# Mutating a nanobody against the GapA-binding peptide SR1P

The surface this nanobody covers on SR1P, a GapA-binding peptide from Bacillales, is built from strands, their neighboring loops and a short stretch of helix. It mixes exposed hydrophobic side chains with polar and charged ones.

Target sequence: MAKHDNVTSIQALQTWKAIPEQHREKLVRNVFCGKCGGAVEIVDYSIKKEKHGLLLRGKCRTCSGPVARVVENE

Starting nanobody sequence: EVQLVESGGGLVQPGGSLTLSCAASGFTFSVKPMAWYRQAPGKKRELVAGIISEDPIQYMDSVKGRFTISRDNAKNSVYLQMNSLRAEDTAVYYCATPQGRFSNINDEDDALWGQGTLVTVSS

Predicted starting complex, target first:
């Protein structure tokens, strides 16, 4: 059984909030869901700081399946 | 300059296996989601498998259990292991990555594409 610790750190949140709100809105609405076969909105997500960006992990708004998206550093 | 180059295609019998490789250059590979697409004659290009970081995020239903996508960030490469091949898997296989910060692996218009590698499954 595999379980990810999906706690958002203060560093990850600060990095995310540094992105303009308009851009954050675009990013969360263009997440690929394999079950839905296209772009969906990610909900109930955590944010993890990765070496080269941020990893958002959460649920598809439509099917509740797991989805994820990388946001690259600028 | 940014490039994707596929290799590993060929002629194989039904039930056989092939490993496709896609070598990337000119960009920071480790954060890019990567995808394999295929296009059979007379058909639309379709997404076969996708991977974000080290986790597969999509397989087309007809290839689940038979194909495995993986990546090796040290070699700037993504792979498609194809097992139990069938005639309907015959196609040109392409690797792709979305180029825009706001794009995803399903966004064909804003993607970088390789030139493709032909897989023929025939007895």

At the start, the binder's CDR1 loop lies against target H52 and E72, and CDR2 reaches target F32, G34, R57, R69 and V70. CDR3 spans the target helix at H23 and L27, the region around N30, and the C-terminal segment.

All structures and binding effects here are computed predictions, not measurements. Each round mutates the best design so far, called the baseline, and is compared with it.

1. Predicted affinity for the target after D107L is greatly reduced. In the baseline, this CDR3 aspartate hydrogen-bonds to target N30. Leucine is similar in size but has no polar group to make that bond, a plausible reason for the loss. The variant cannot be placed reliably on the target, and the starting design stays.

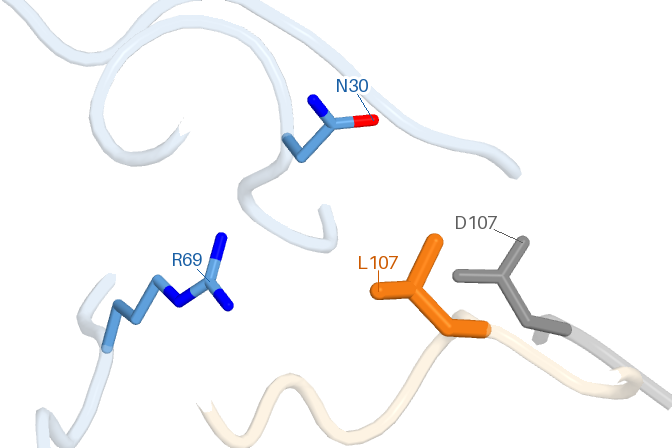
D107L near target N30 and R69, with the old side chain in gray, the new one in orange and target residues in blue. Only one of the repeated predictions is pictured each time, with dashes for its possible hydrogen bonds; the discussion ignores those that don't recur across predictions.

2. For the binder carrying I57Q, the modeled association is favored over the baseline. The CDR2 isoleucine only grazes target G34, and the glutamine makes no consistent contact, so the contacts do not explain the gain. A polar residue may simply suit a position so little covered by the target. I57Q is carried forward.

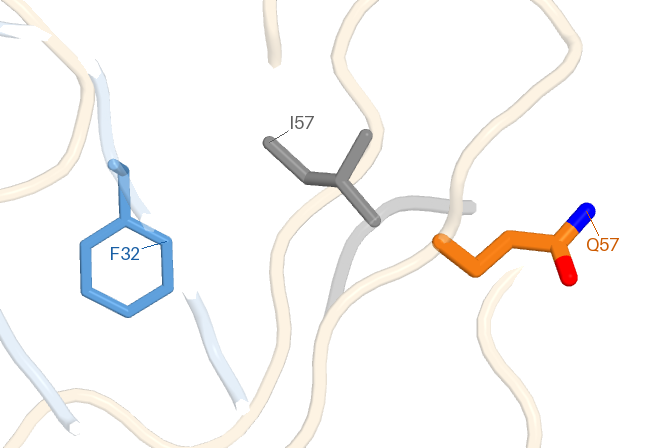
I57Q, shown with target F32.

3. The next model carries D55W/F102L, which appears to impair binding. In CDR2, D55 hydrogen-bonds to target H4 and, through its backbone, to R57; tryptophan trades these bonds for packing against L55, R57, V67 and A68. In CDR3, leucine at 102 keeps target H23 and L27 but loses K26. Elsewhere, binder N104 gains contact with target R69, while binder P56 leaves A68. Either mutation could be responsible, and neither is kept.

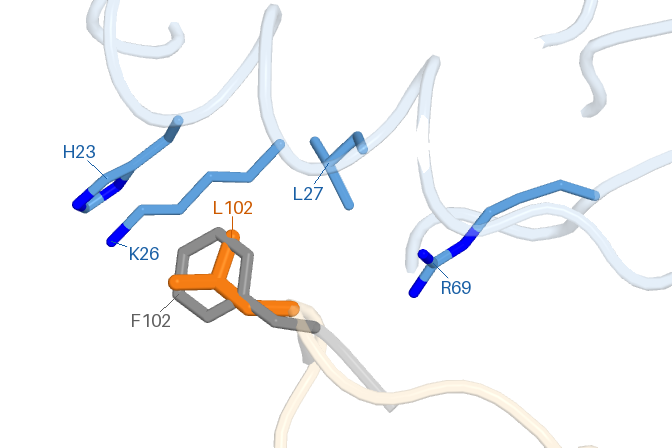
F102L, shown with target H23, K26, L27 and R69.

4. In the Y59L/N104D variant, binding is predicted to be far weaker than in the baseline. Y59 in CDR2 only brushes target G34, whereas N104 in CDR3 rests against target N30 and hydrogen-bonds to its backbone. Aspartate lacks asparagine's side-chain donor, which might break that bond. With paired mutations and no dependable model of the complex, the cause stays open. Both are dropped.

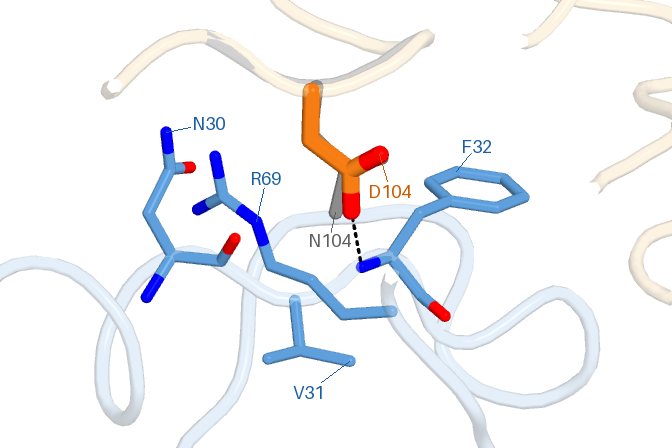
N104D, shown with target N30, V31, F32 and R69.

5. Computed binding under K32F/D107E is severely impaired. Phenylalanine cannot form the salt bridge that K32 in CDR1 makes with target E72. Glutamate keeps the charge at binder position 107, but its extra length may misalign the hydrogen bond to target N30. No reliable bound arrangement emerges to test either idea, and the baseline stands.

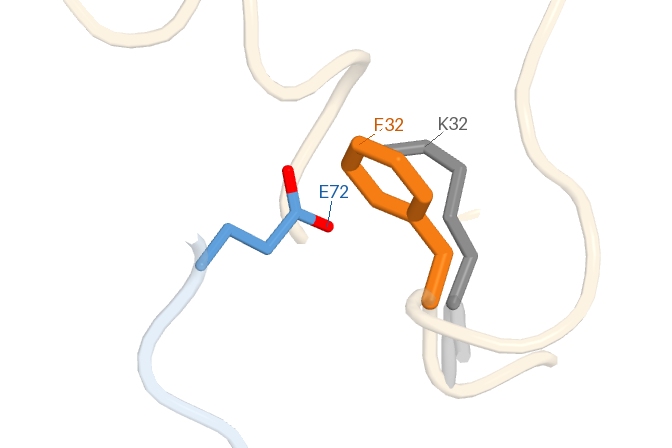
K32F, laid onto the earlier design's pose and shown with target E72.

6. D55R/N104D leaves predicted affinity sharply diminished versus the baseline. Arginine reverses the charge at binder position 55, next to target R57, where repulsion is plausible. N104D again alters the amide facing target N30. Its presence in both this round and round 4 makes it suspect, but it is not isolated in either. The variant's placement is uncertain, and it is set aside.

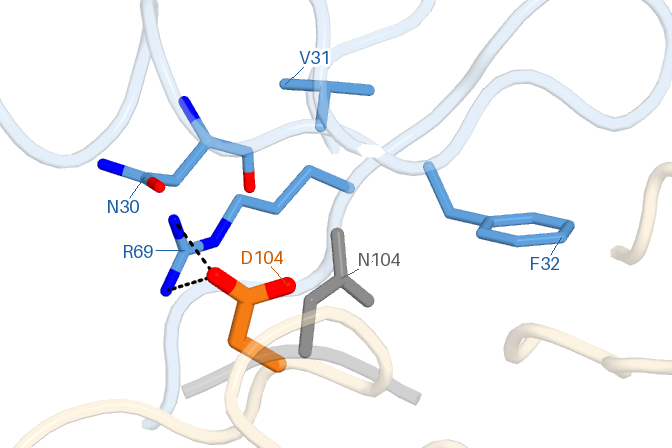
N104D, with target N30, V31, F32 and R69 around it.

7. Expected affinity after D107Q is reduced. Glutamine still hydrogen-bonds to target N30, and the loss is smaller than with leucine in round 1. This suggests that the bond is useful, and that aspartate's charge or shorter reach adds something more. The binder keeps D107.

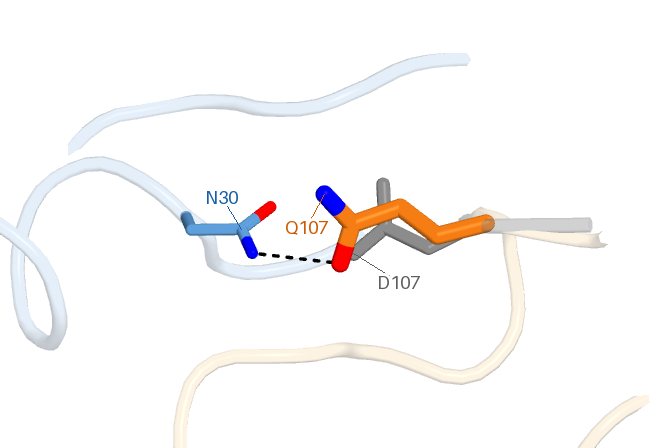
D107Q, shown with target N30.

8. For the binder carrying F102L alone, the computed association is disfavored relative to the baseline. Leucine preserves the backbone hydrogen bond to target N30 and still touches H23 and L27, but no longer reaches K26. A broad aromatic ring probably covers this helix better than a smaller, branched side chain. This could also account for some of the loss in round 3. F102 stays.

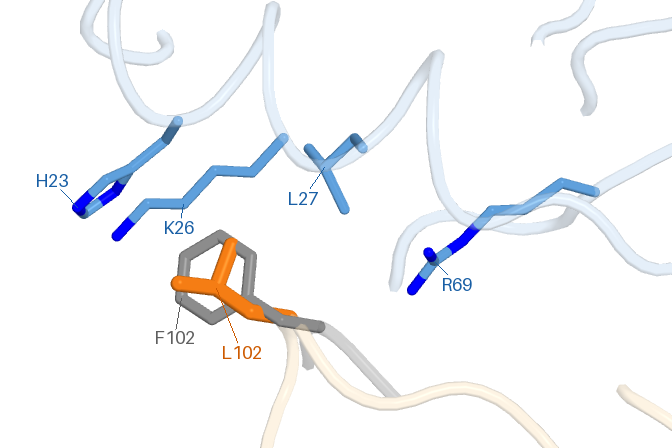
F102L beside target H23, K26, L27 and R69.

9. Modeled next is F102Y, which appears to leave binding about the same. Tyrosine lies against target H23 and L27 and adds a hydrogen bond to H23, while the K26 contact and the backbone bond to N30 drop out. Binder N104 also meets target R69. Keeping the ring seems to preserve what leucine loses, with no net benefit from the hydroxyl. The baseline is unchanged.

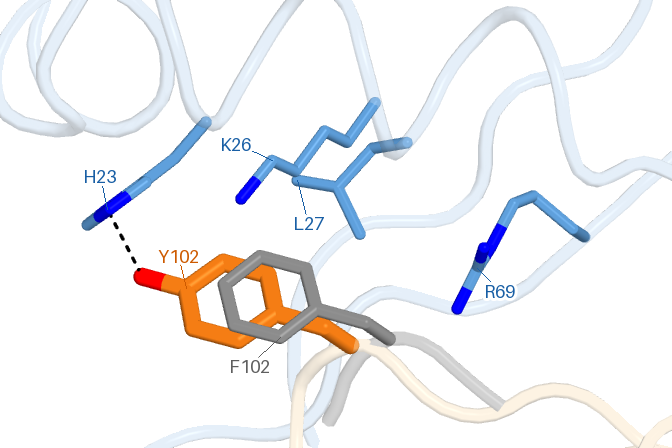
F102Y, shown with target H23, K26, L27 and R69.

10. In the V31L/R101I variant, predicted binding is weaker than in the baseline. V31 in CDR1 touches target H52, while R101 in CDR3 leans on target I19 and makes a backbone hydrogen bond to R69. Leucine adds bulk, and isoleucine replaces a long, charged side chain with a short, branched one. The complex is too uncertain to show which matters, and neither is kept.

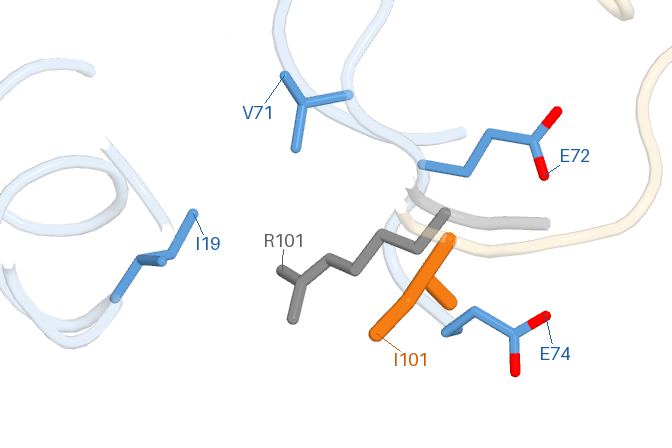
R101I, shown with target I19, V71, E72 and E74.

11. Binding under N106Y is predicted to be heavily impaired. In the baseline, this CDR3 asparagine sits against target F32. An aromatic partner for F32 sounds attractive, but tyrosine may need more room than the loop allows. That remains an inference because the variant has no trustworthy bound structure. N106 stays.

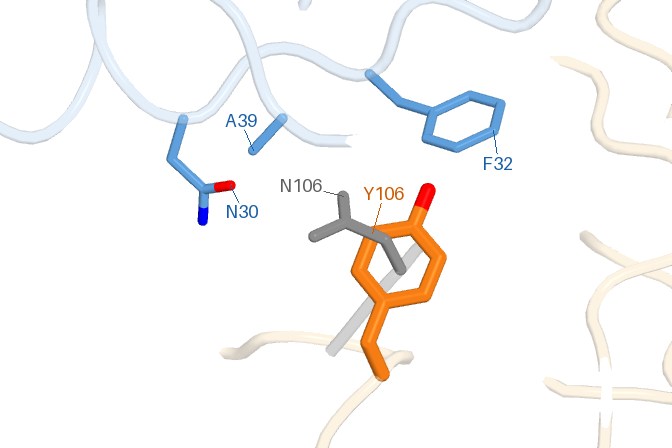
N106Y, laid onto the earlier design's pose and shown with target N30, F32 and A39.

12. With V31G/Q58H, computed affinity improves over the baseline. Glycine in CDR1 gives up the contact with target H52 and only skims V70. Histidine in CDR2 retains glutamine's contacts with target F32 and G34, including the hydrogen bond to the G34 backbone, and adds C33. Binder D55 also settles against target H4. Closer packing or a more flexible CDR1 could each contribute. Both mutations join I57Q in the baseline.

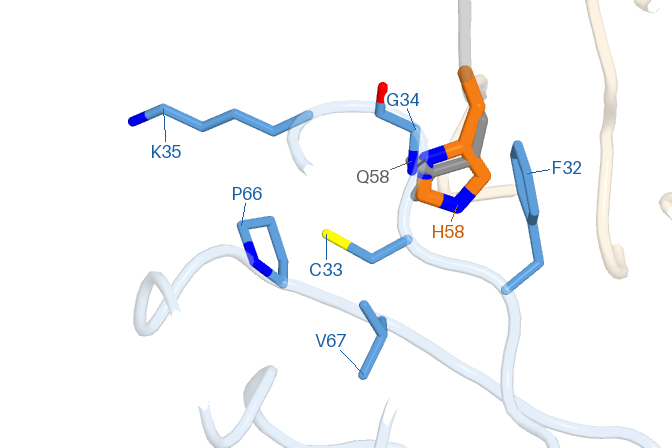
Q58H, shown with target F32, C33, G34, K35, P66 and V67.

13. Predicted affinity after R101G is greatly reduced. In this baseline, the arginine touches target I19 and E74 and forms a salt bridge with E74. Glycine removes those side-chain interactions and may loosen the backbone that hydrogen-bonds to target R69. The variant cannot be positioned with confidence, and R101 is retained.

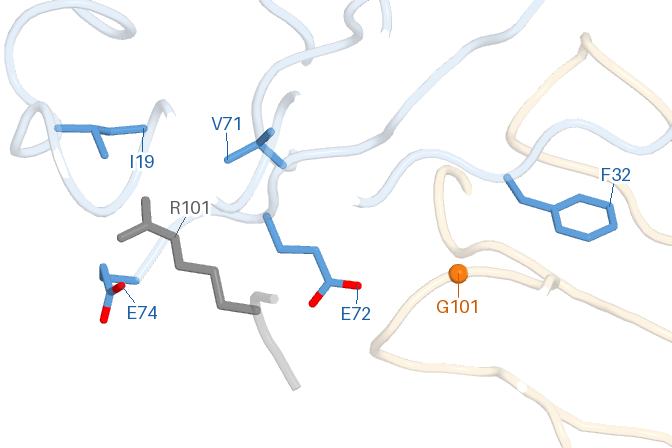
R101G, laid onto the earlier design's pose and shown with target I19, F32, V71, E72 and E74.

14. For the binder carrying F102Y/N106V, the modeled association is strongly disfavored relative to the baseline. Tyrosine keeps phenylalanine's contacts and adds a hydrogen bond to target H23, and valine still meets target F32. Binder R101 gains a bond to the target E72 backbone, while binder D55 loses its packing against H4. These contacts do not explain so large a loss. Since F102Y is neutral in round 9, suspicion falls on N106V, although the baseline has changed since then. Both are dropped.

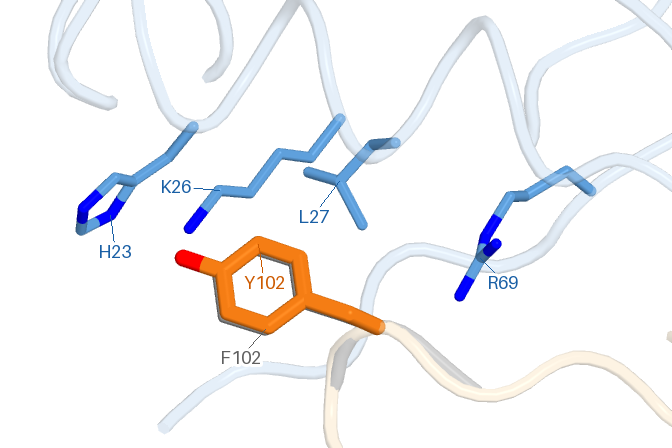
F102Y beside target H23, K26, L27 and R69.

15. The model here carries P56V/H58Q, which appears to enhance binding greatly. In CDR2, proline touches target V67 and A68, whereas valine meets L55. The restored glutamine at 58 hydrogen-bonds to the target A68 backbone, replacing histidine's contacts with F32, C33 and G34. Elsewhere, binder P33 gains target E72, binder I52 gains V70, and framework D61 forms a backbone-to-backbone hydrogen bond with G34. Binder S53 and D55 lose target L55 and H4, respectively. Removing proline's constraint may let the loop reseat, but neither mutation is tested alone here. Both are carried forward.

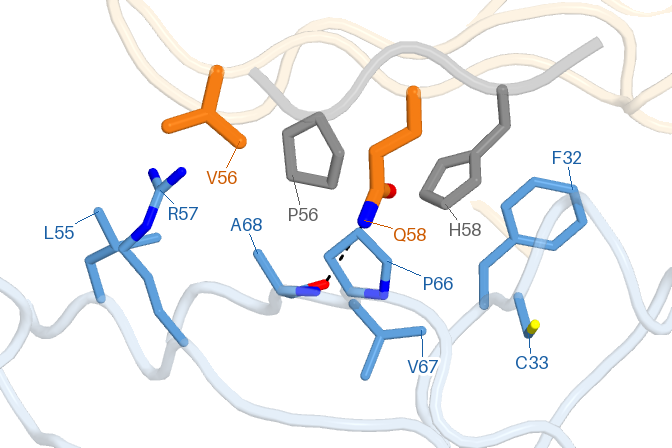
H58Q and P56V, shown with target F32, C33, L55, R57, P66, V67 and A68.

16. In the G31Y/D107S variant, binding is expected to be weaker than in the baseline. Tyrosine rests against target H52, which glycine hardly reaches, and serine keeps a hydrogen bond to target N30. Binder I105 gains target F32, but binder P33 loses V70 and binder R101 loses its hold on E72. A cost for removing aspartate would fit round 7, though tyrosine's bulk could also disturb nearby contacts. Neither is kept.

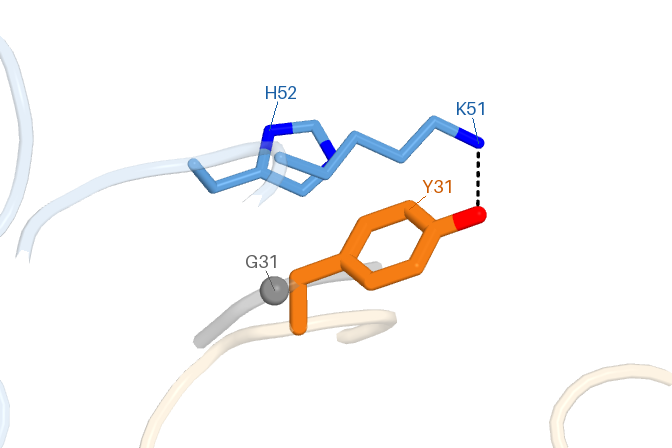
G31Y, shown with target K51 and H52.

The best design overall comes from round 15. It differs from the start by V31G/P56V/I57Q, has a confidently modeled interface, and is predicted to bind far better.

Final sequence: EVQLVESGGGLVQPGGSLTLSCAASGFTFSGKPMAWYRQAPGKKRELVAGIISEDVQQYMDSVKGRFTISRDNAKNSVYLQMNSLRAEDTAVYYCATPQGRFSNINDEDDALWGQGTLVTVSS

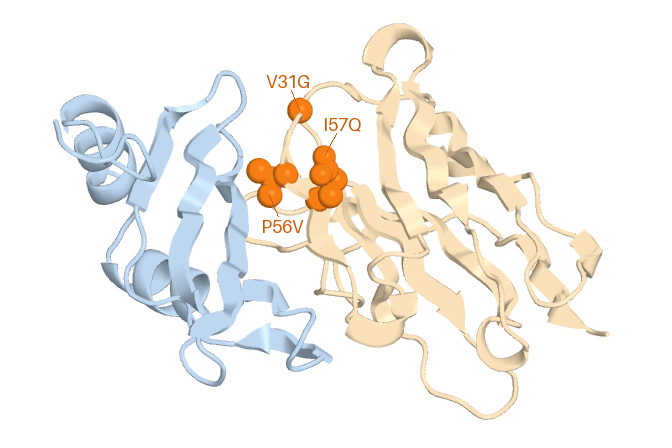
The whole final complex, with the target in pale blue, the binder in pale orange and side chains that differ from the start as orange spheres.

The predictions favor a binder whose CDR3 carries much of the interface. Position 101 suits arginine, which reaches along the target's C-terminal tail and pairs with E74. Position 102 suits an aromatic ring, which in the final model lies among target I19, H23, L27 and V71. Around target N30, compact polar residues are favored: aspartate at binder position 107, asparagine at 106, which also meets target F32, and, less certainly, asparagine at 104.

In CDR2, the favored combination is V56 against target L55 and Q58 bonded to the target A68 backbone, with glutamine preferred to isoleucine at 57. In CDR1, the best design has glycine at 31 and keeps K32 paired with target E72, though neither position is tested alone.

The predictions argue against stripping the side chain from binder position 101, replacing the ring at 102 with leucine, putting tyrosine at 106, or exchanging the aspartate at 107. They also caution against judging a mutation by its new contacts alone, since several variants gain a contact and still lose predicted affinity.